# A minibinder for a bacterial DUF2750 protein

The target was a bacterial protein containing a DUF2750 domain. Its binding site combined strands and loops with a helical face, mixing hydrophobic side chains with many acidic ones.

Target sequence: MLTLTRIQIEKLTKAEGRRRYEYSVKKIVDWEVAWGLYDDGWIMGADDNENPIFPLWPARQLAELCAIGDWKNCLTKEIDLDYLMDDLLPNLIDDEINLGIFGVLDRTDTPVVKPADFLRDLTAECDRY

Starting binder, 63 residues: MIIPIRAIKNSPRGFLINISYLAYELEKKIDSGDDDDLEEIEEMAEELLEEIEEFLEFIKEKR

The predicted pose of the binder on its target:
């Protein structure tokens, strides 16, 4: 799995949302795994309009930074790339649930993407291999 | 800002997503082919059963 140094974490969490998104697509495909928060089921966020958002991270350490407050007892769970692309994203497409990619506490620029757009970007990255 | 909330388990699709993931993880454990894993397989199957039971309770409350 992807393992980050403290300095890498600082640089990434200070990067703008678009850069965090591009980094995430690359690393999720490269390592063939993404990470979610789980406590007796997948943990969701919501946008300002109360629309549900599925949060996803490229590394366990980054997801762990968000496991505080109401989420402090959450586990981080891996989501294999095959499952993400073949099962999870199609289900999110059907319910029109967007993803929040590489959220960072106290930042307002979390990338929120439609699952069909995310699936397209992952597919394009996979085609480079 | 995306505000944390808890529950994908607020719709039939949300429960299905949880059930699907648990079933996929169980399949991977079985496909690993190590019979030493039977205790873990049982634990994973019990978690899946609990989720299905919770789903049924959710459906009954909505009827």
């Amino acid at each position: 799995m992807l393992t980050l140094t403290r300095i890498q974490i600082e640089k990434l969490t200070k990067a703008e949302g678009r850069r965090r998104y591009e980094y995430s697509v690359k690393k999720i495909v490269d390592w063939e795994v993404a990470w979610g928060l789980y406590d007796d089921g997948w943990i969701m966020g919501a946008d300002d309009n109360e629309n549900p958002i599925f949060p996803l991270w490229p590394a366990r350490q980054l997801a762990e930074l968000c496991a505080i407050g109401d989420w402090k007892n959450c586990l981080t769970k891996e989501i294999d790339l095959d499952y993400l692309m073949d099962d999870l994203l199609p289900n999110l497409i059907d319910d029109e649930i967007n993803l929040g990619i590489f959220g960072v506490l106290d930042r307002t620029d979390t990338p929120v993407v439609k699952p069909a757009d995310f699936l397209r970007d992952l597919t394009a990255e996979c085609d480079r291999y | 800002m995306i505000i944390p909330i808890r529950a994908i388990k607020n719709s039939p699709r949300g429960f299905l997503i949880n059930i699907s993931y648990l079933a996929y993880e169980l399949e991977k454990k079985i496909d690993s082919g190590d019979d030493d894993d039977l205790e873990e397989i049982e634990e994973m199957a019990e978690e899946l059963l609990e989720e299905i039971e919770e789903f049924l309770e959710f459906i009954k409350e909505k009827r």

The binder began with a short strand lying along target M44 to A46, followed by a loop and two helices. The first helix faced target W42, Y83 and N91. Every structure, and every verdict on whether a substitution helped or hurt binding, came from computation rather than measurement. Each mutant was built on and compared with the template, the best design up to that point.

## The first helix and the N-terminus

Y21F+L22M was computed to be about neutral. Binder F21 kept the tyrosine's packing against target Y38, W42, K77 and Y83 but lost its hydrogen bond to the E78 backbone, while binder E25 gained a salt bridge to target K77. Position 22 only grazed the target either way. The ring at 21 seemed to matter more than its hydroxyl. The starting design remained the template.

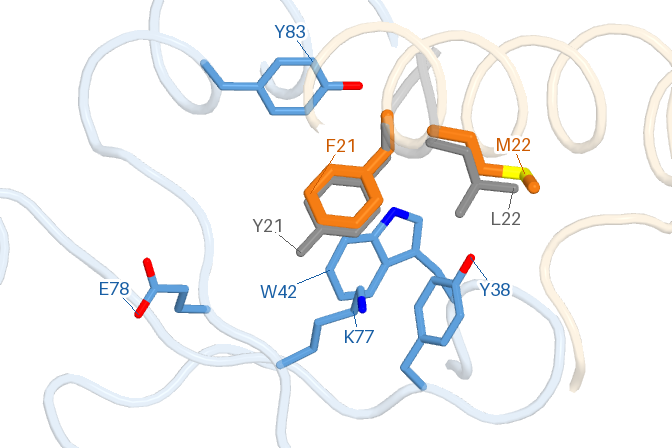
Y21F+L22M near target Y38, W42, K77, E78 and Y83, with old side chains in gray, new ones in orange and target residues in blue. In every panel, a dashed line is a polar contact in that particular model; only those that persist from model to model count as bonds in the text.

I3L+R13S+N18Y made the binder far less likely to bind, by the model, and no reliable pose emerged. Binder R13 had formed salt bridges with target D94 and D95, which serine cannot do. Binder N18 had hydrogen-bonded to the target W42 backbone, where a tyrosine may have been too bulky. No single substitution could be blamed.

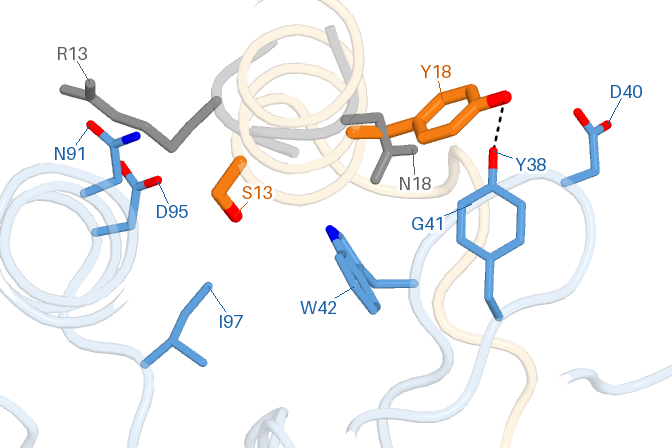
N18Y and R13S with target Y38, D40, G41, W42, N91, D95 and I97.

I17L alone was computed to be unfavorable. Binder I17 had packed against target N91, and the mutant could not be placed with confidence. Leucine is the same size but branches farther from the backbone, so the spot was probably sensitive to shape.

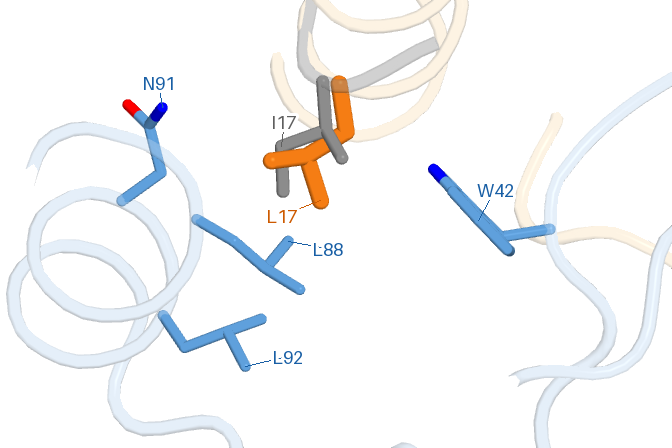
I17L among target W42, L88, N91 and L92.

With M1I, the binder was about as likely to bind as before, by the model. The methionine had only brushed the target, and the isoleucine's new packing on target T108 brought no evident benefit. The template stayed unchanged.

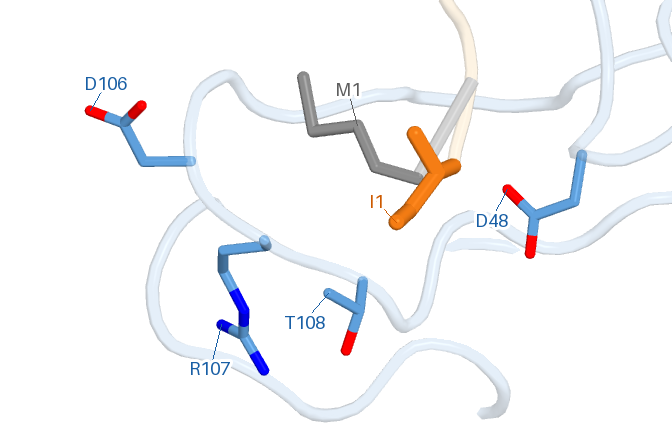
M1I beside target D48, D106, R107 and T108.

Y24F+K28P was computed to be strongly unfavorable, and its pose was uncertain. The pair removed the hydroxyl with which binder Y24 had bonded to target D80, along with the charge by which binder K28 had paired with the same aspartate. Proline, which lacks a backbone NH, may also have disrupted the helix.

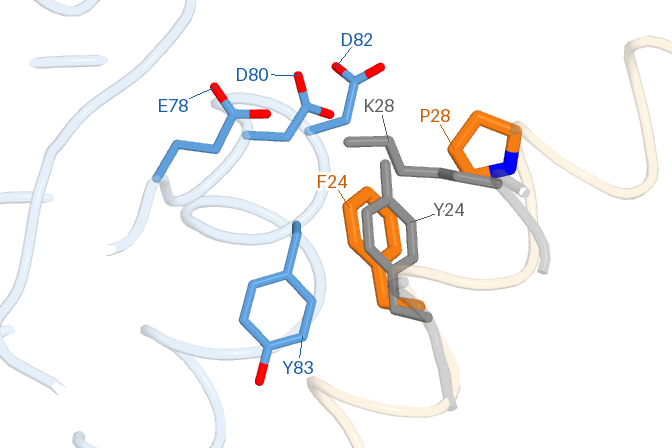
Y24F+K28P with target E78, D80, D82 and Y83.

The model rated M1L+S20Q+K28Q less likely to bind. Binder L1 packed on target D48, and position 20 switched its hydrogen bond from target Y83 to N91. Binder Q28 lost the salt bridge to target D80, and binder Y21 lost its backbone hydrogen bond to target Y83. A new salt bridge from binder E25 to target K77 apparently did not compensate.

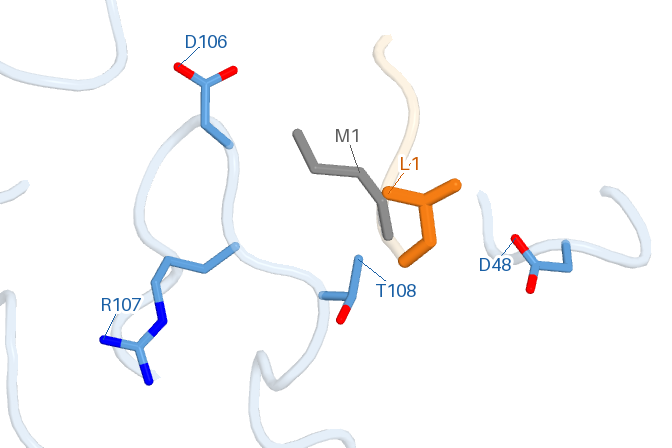
M1L next to target D48, D106, R107 and T108.

Y21R left the binder much less likely to bind, by the model, with no dependable pose. The tyrosine had nestled among three target aromatics and K77. Phenylalanine had preserved that packing, whereas a flexible arginine presumably fitted poorly and brought a positive charge close to the lysine.

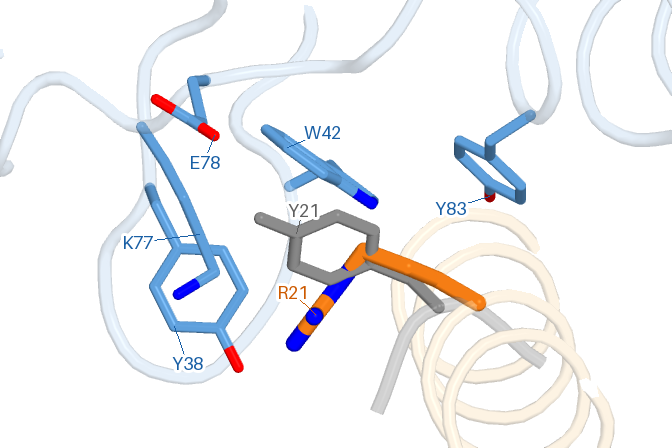
Y21R among target Y38, W42, K77, E78 and Y83.

M1I+L22M+Y24Q came out unfavorable in the computation and lacked a convincing pose. The first two substitutions had appeared in neutral mutants, so suspicion fell on Y24Q. Glutamine can donate a hydrogen bond, but it has no ring to rest on target D80 and Y83 as the tyrosine had.

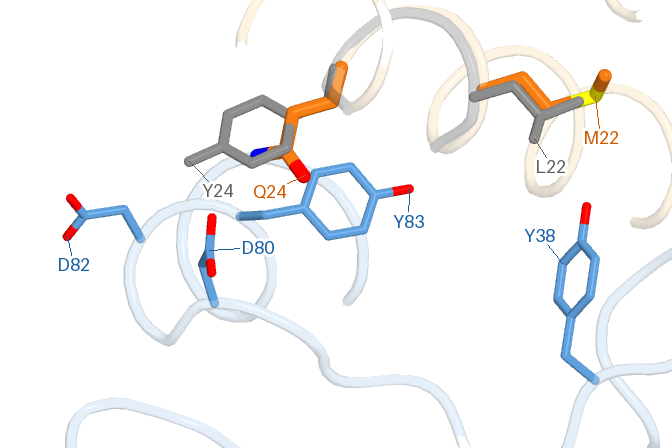
Y24Q and L22M with target Y38, D80, D82 and Y83.

For K9Q+I17V, the computed effect was very unfavorable, and the binder's position was unresolved. Glutamine could not keep the salt bridge from binder K9 to target D40, and valine shortened the side chain that had packed on target N91. Either loss could have been responsible.

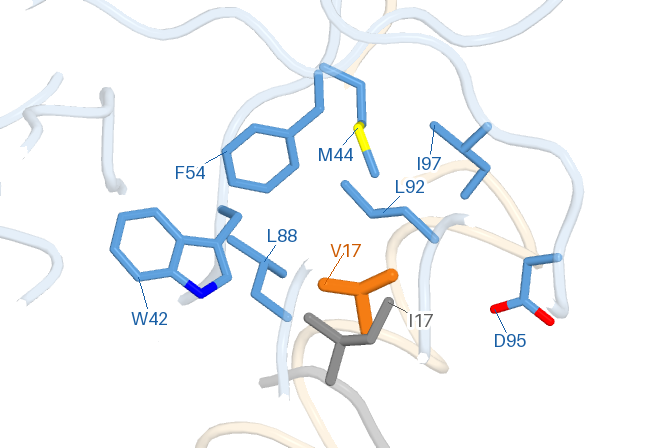
I17V with target W42, M44, F54, L88, L92, D95 and I97.

R6Y+Y21N+Y24F was far less likely to bind, by the model, and yielded no trustworthy pose. Binder R6 had made little contact. The other substitutions removed the ring at 21 and the hydrogen-bond donor at 24, plausibly loosening the helix from the patch around target D80 and Y83.

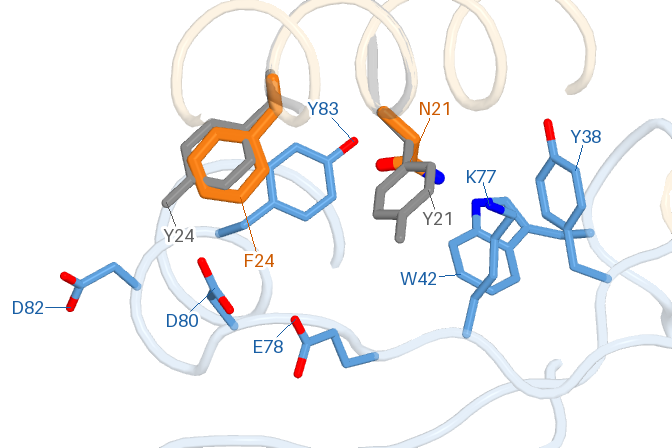
Y21N and Y24F, laid onto the template's pose, with target Y38, W42, K77, E78, D80, D82 and Y83.

Y24H was computed to be favorable and became the new template. Like the tyrosine, binder H24 hydrogen-bonded to target D80 and packed on D80 and Y83, so the contacts did not explain the gain. Histidine offers both a ring and a donor, which phenylalanine and glutamine each supply only in part, and its shorter reach may have suited the spacing.

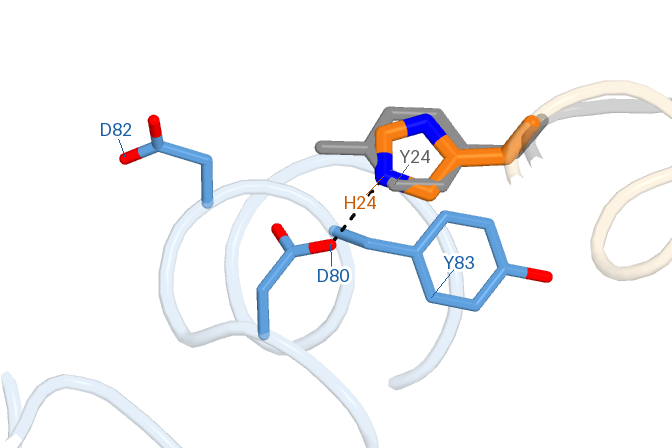
Y24H against target D80, D82 and Y83.

On this template, R6F+Y21R was computed to be highly unfavorable, with no credible pose. Binder R6 had only skimmed target W42 and I43. Y21R had been damaging by itself, so losing the ring beside target Y38, W42 and Y83 was probably explanation enough.

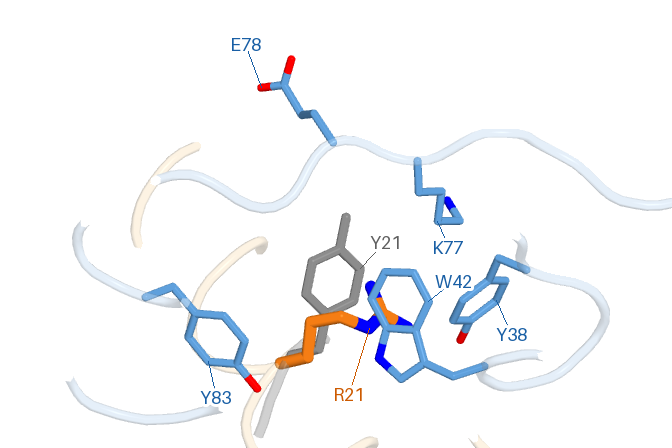
Y21R, laid onto the template's pose, with target Y38, W42, K77, E78 and Y83.

## The binder's strand

I3S+I5V made the binder more likely to bind, by the model, and both substitutions were carried forward. In the template, binder I3 had lightly touched target M44 to A46, and I5 had packed on M44. Now S3 grazed target D70, V5 packed on target I43, D70 and W71, and binder R6 gained packing on target A46. The smaller side chains may have let the strand settle differently, though their separate contributions were unknown.

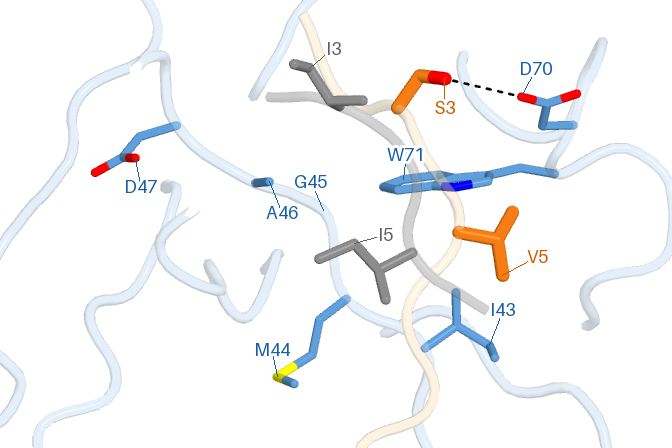
I3S+I5V with target I43, M44, G45, A46, D47, D70 and W71.

R6G+E42K was computed to be very unfavorable. Binder G6 kept the backbone hydrogen bond to target M44 but lost the arginine's packing on M44 and A46 and its bonds to target E50. The strand's contacts shifted: binder I2 moved from target W71 to I53, P4 gained D70 and W71, and V5 left I43 and D70. Binder position 42, in the second helix, had no steady contact before or after. These changes did not single out a cause.

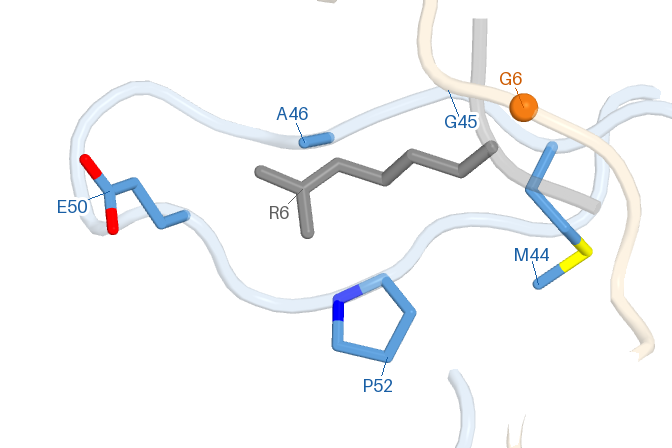
R6G near target M44, G45, A46, E50 and P52.

By the model, R6G+A7N+E50K was more likely to bind, and it became the template. The same arginine contacts were lost and the same strand shifts appeared, so those alone could not explain the previous mutant's drop. Where binder A7 had hardly touched the target, N7 hydrogen-bonded to the backbone of target D39 and D40 and packed on G41 and I43. Binder position 50 made no lasting contact with either side chain. An amide anchoring the target's loop was a plausible source of the gain, but A7N was never tested alone.

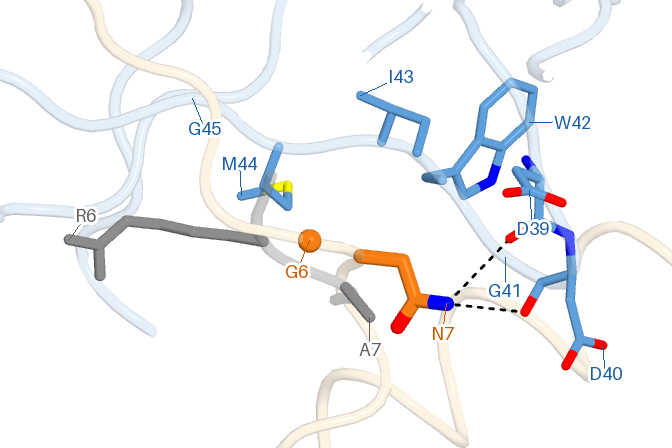
R6G and A7N along target D39 to G45.

## The acidic patches and the ends of the strand

E25D was computed to make little difference and was not kept. Binder E25 had sat near the like charges of target E78 and D80, while the shorter aspartate made no steady contact. That repulsion had apparently cost little.

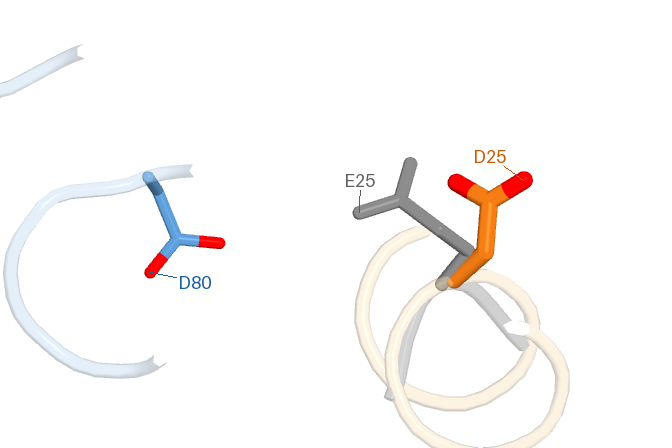
E25D near target D80.

I2Y+K9E was much less likely to bind, by the model. Binder I2 had packed on target G45, I53, T110 and V112, of which tyrosine kept only T110. Binder E9 lost the lysine's salt bridge and hydrogen bond to target D40, presumably repelled by the aspartate. Binder N7 and N18 also lost hydrogen bonds to the target, and new contacts from binder S20 and Y21 did not appear to offset the losses.

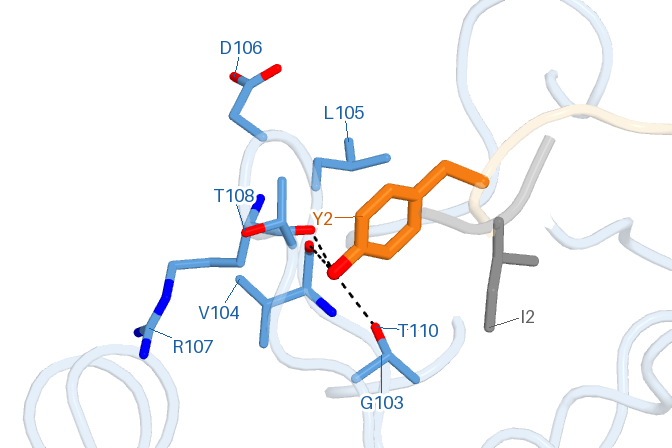
I2Y with target G103 to T108 and T110.

I2S+I8K was also computed to be strongly unfavorable. Binder S2 gave up the isoleucine's packing and merely brushed target A46. Binder K8 kept the backbone hydrogen bond to target W42 and the packing on M44, but traded packing on W42 and F54 for P52 and I97. Polar side chains likely suited these largely hydrophobic surroundings poorly, although the two effects could not be separated.

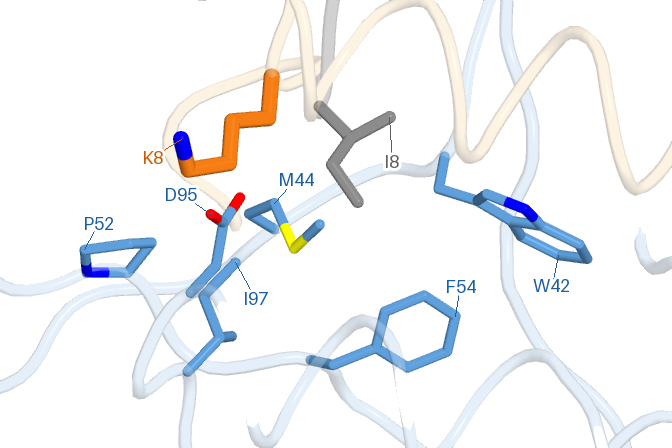
I8K among target W42, M44, P52, F54, D95 and I97.

## The whole interface

The best design carried I3S+I5V+R6G+A7N+Y24H+E50K. By the model, it was far more likely to bind than the starting design, and its interface was confidently predicted.

Final binder: MISPVGNIKNSPRGFLINISYLAHELEKKIDSGDDDDLEEIEEMAEELLKEIEEFLEFIKEKR

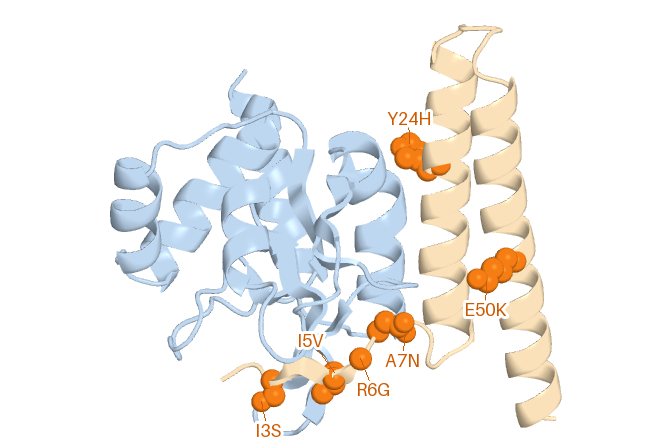
The final complex, with the target in pale blue, the binder in pale orange and side chains that differ from the start as orange spheres.

The predictions favored a binder strand paired by its backbone with target W42, M44 and A46, with small side chains at 3 and 5 and asparagine at 7 reaching the target D39 and D40 backbone. Isoleucines at binder 2 and 8 covered hydrophobic patches around target I53 and F54. Binder K9, R13 and K28 met the target's acidic patches at D40, D94/D95 and E78/D80, and N18 bonded to target Y38 and W42. Most of these preferences rested on combined substitutions.

Single substitutions gave firmer evidence in the first helix, where the predictions favored isoleucine over leucine at 17, an aromatic ring over arginine at 21, and histidine over tyrosine at 24. Binder positions 1, 22 and 25 tolerated conservative changes. The predictions argued against mutants that removed the ring at 21, the ring or donor at 24, or the positive charges facing acidic patches, as well as those with a proline at 28 or polar residues at 2 and 8.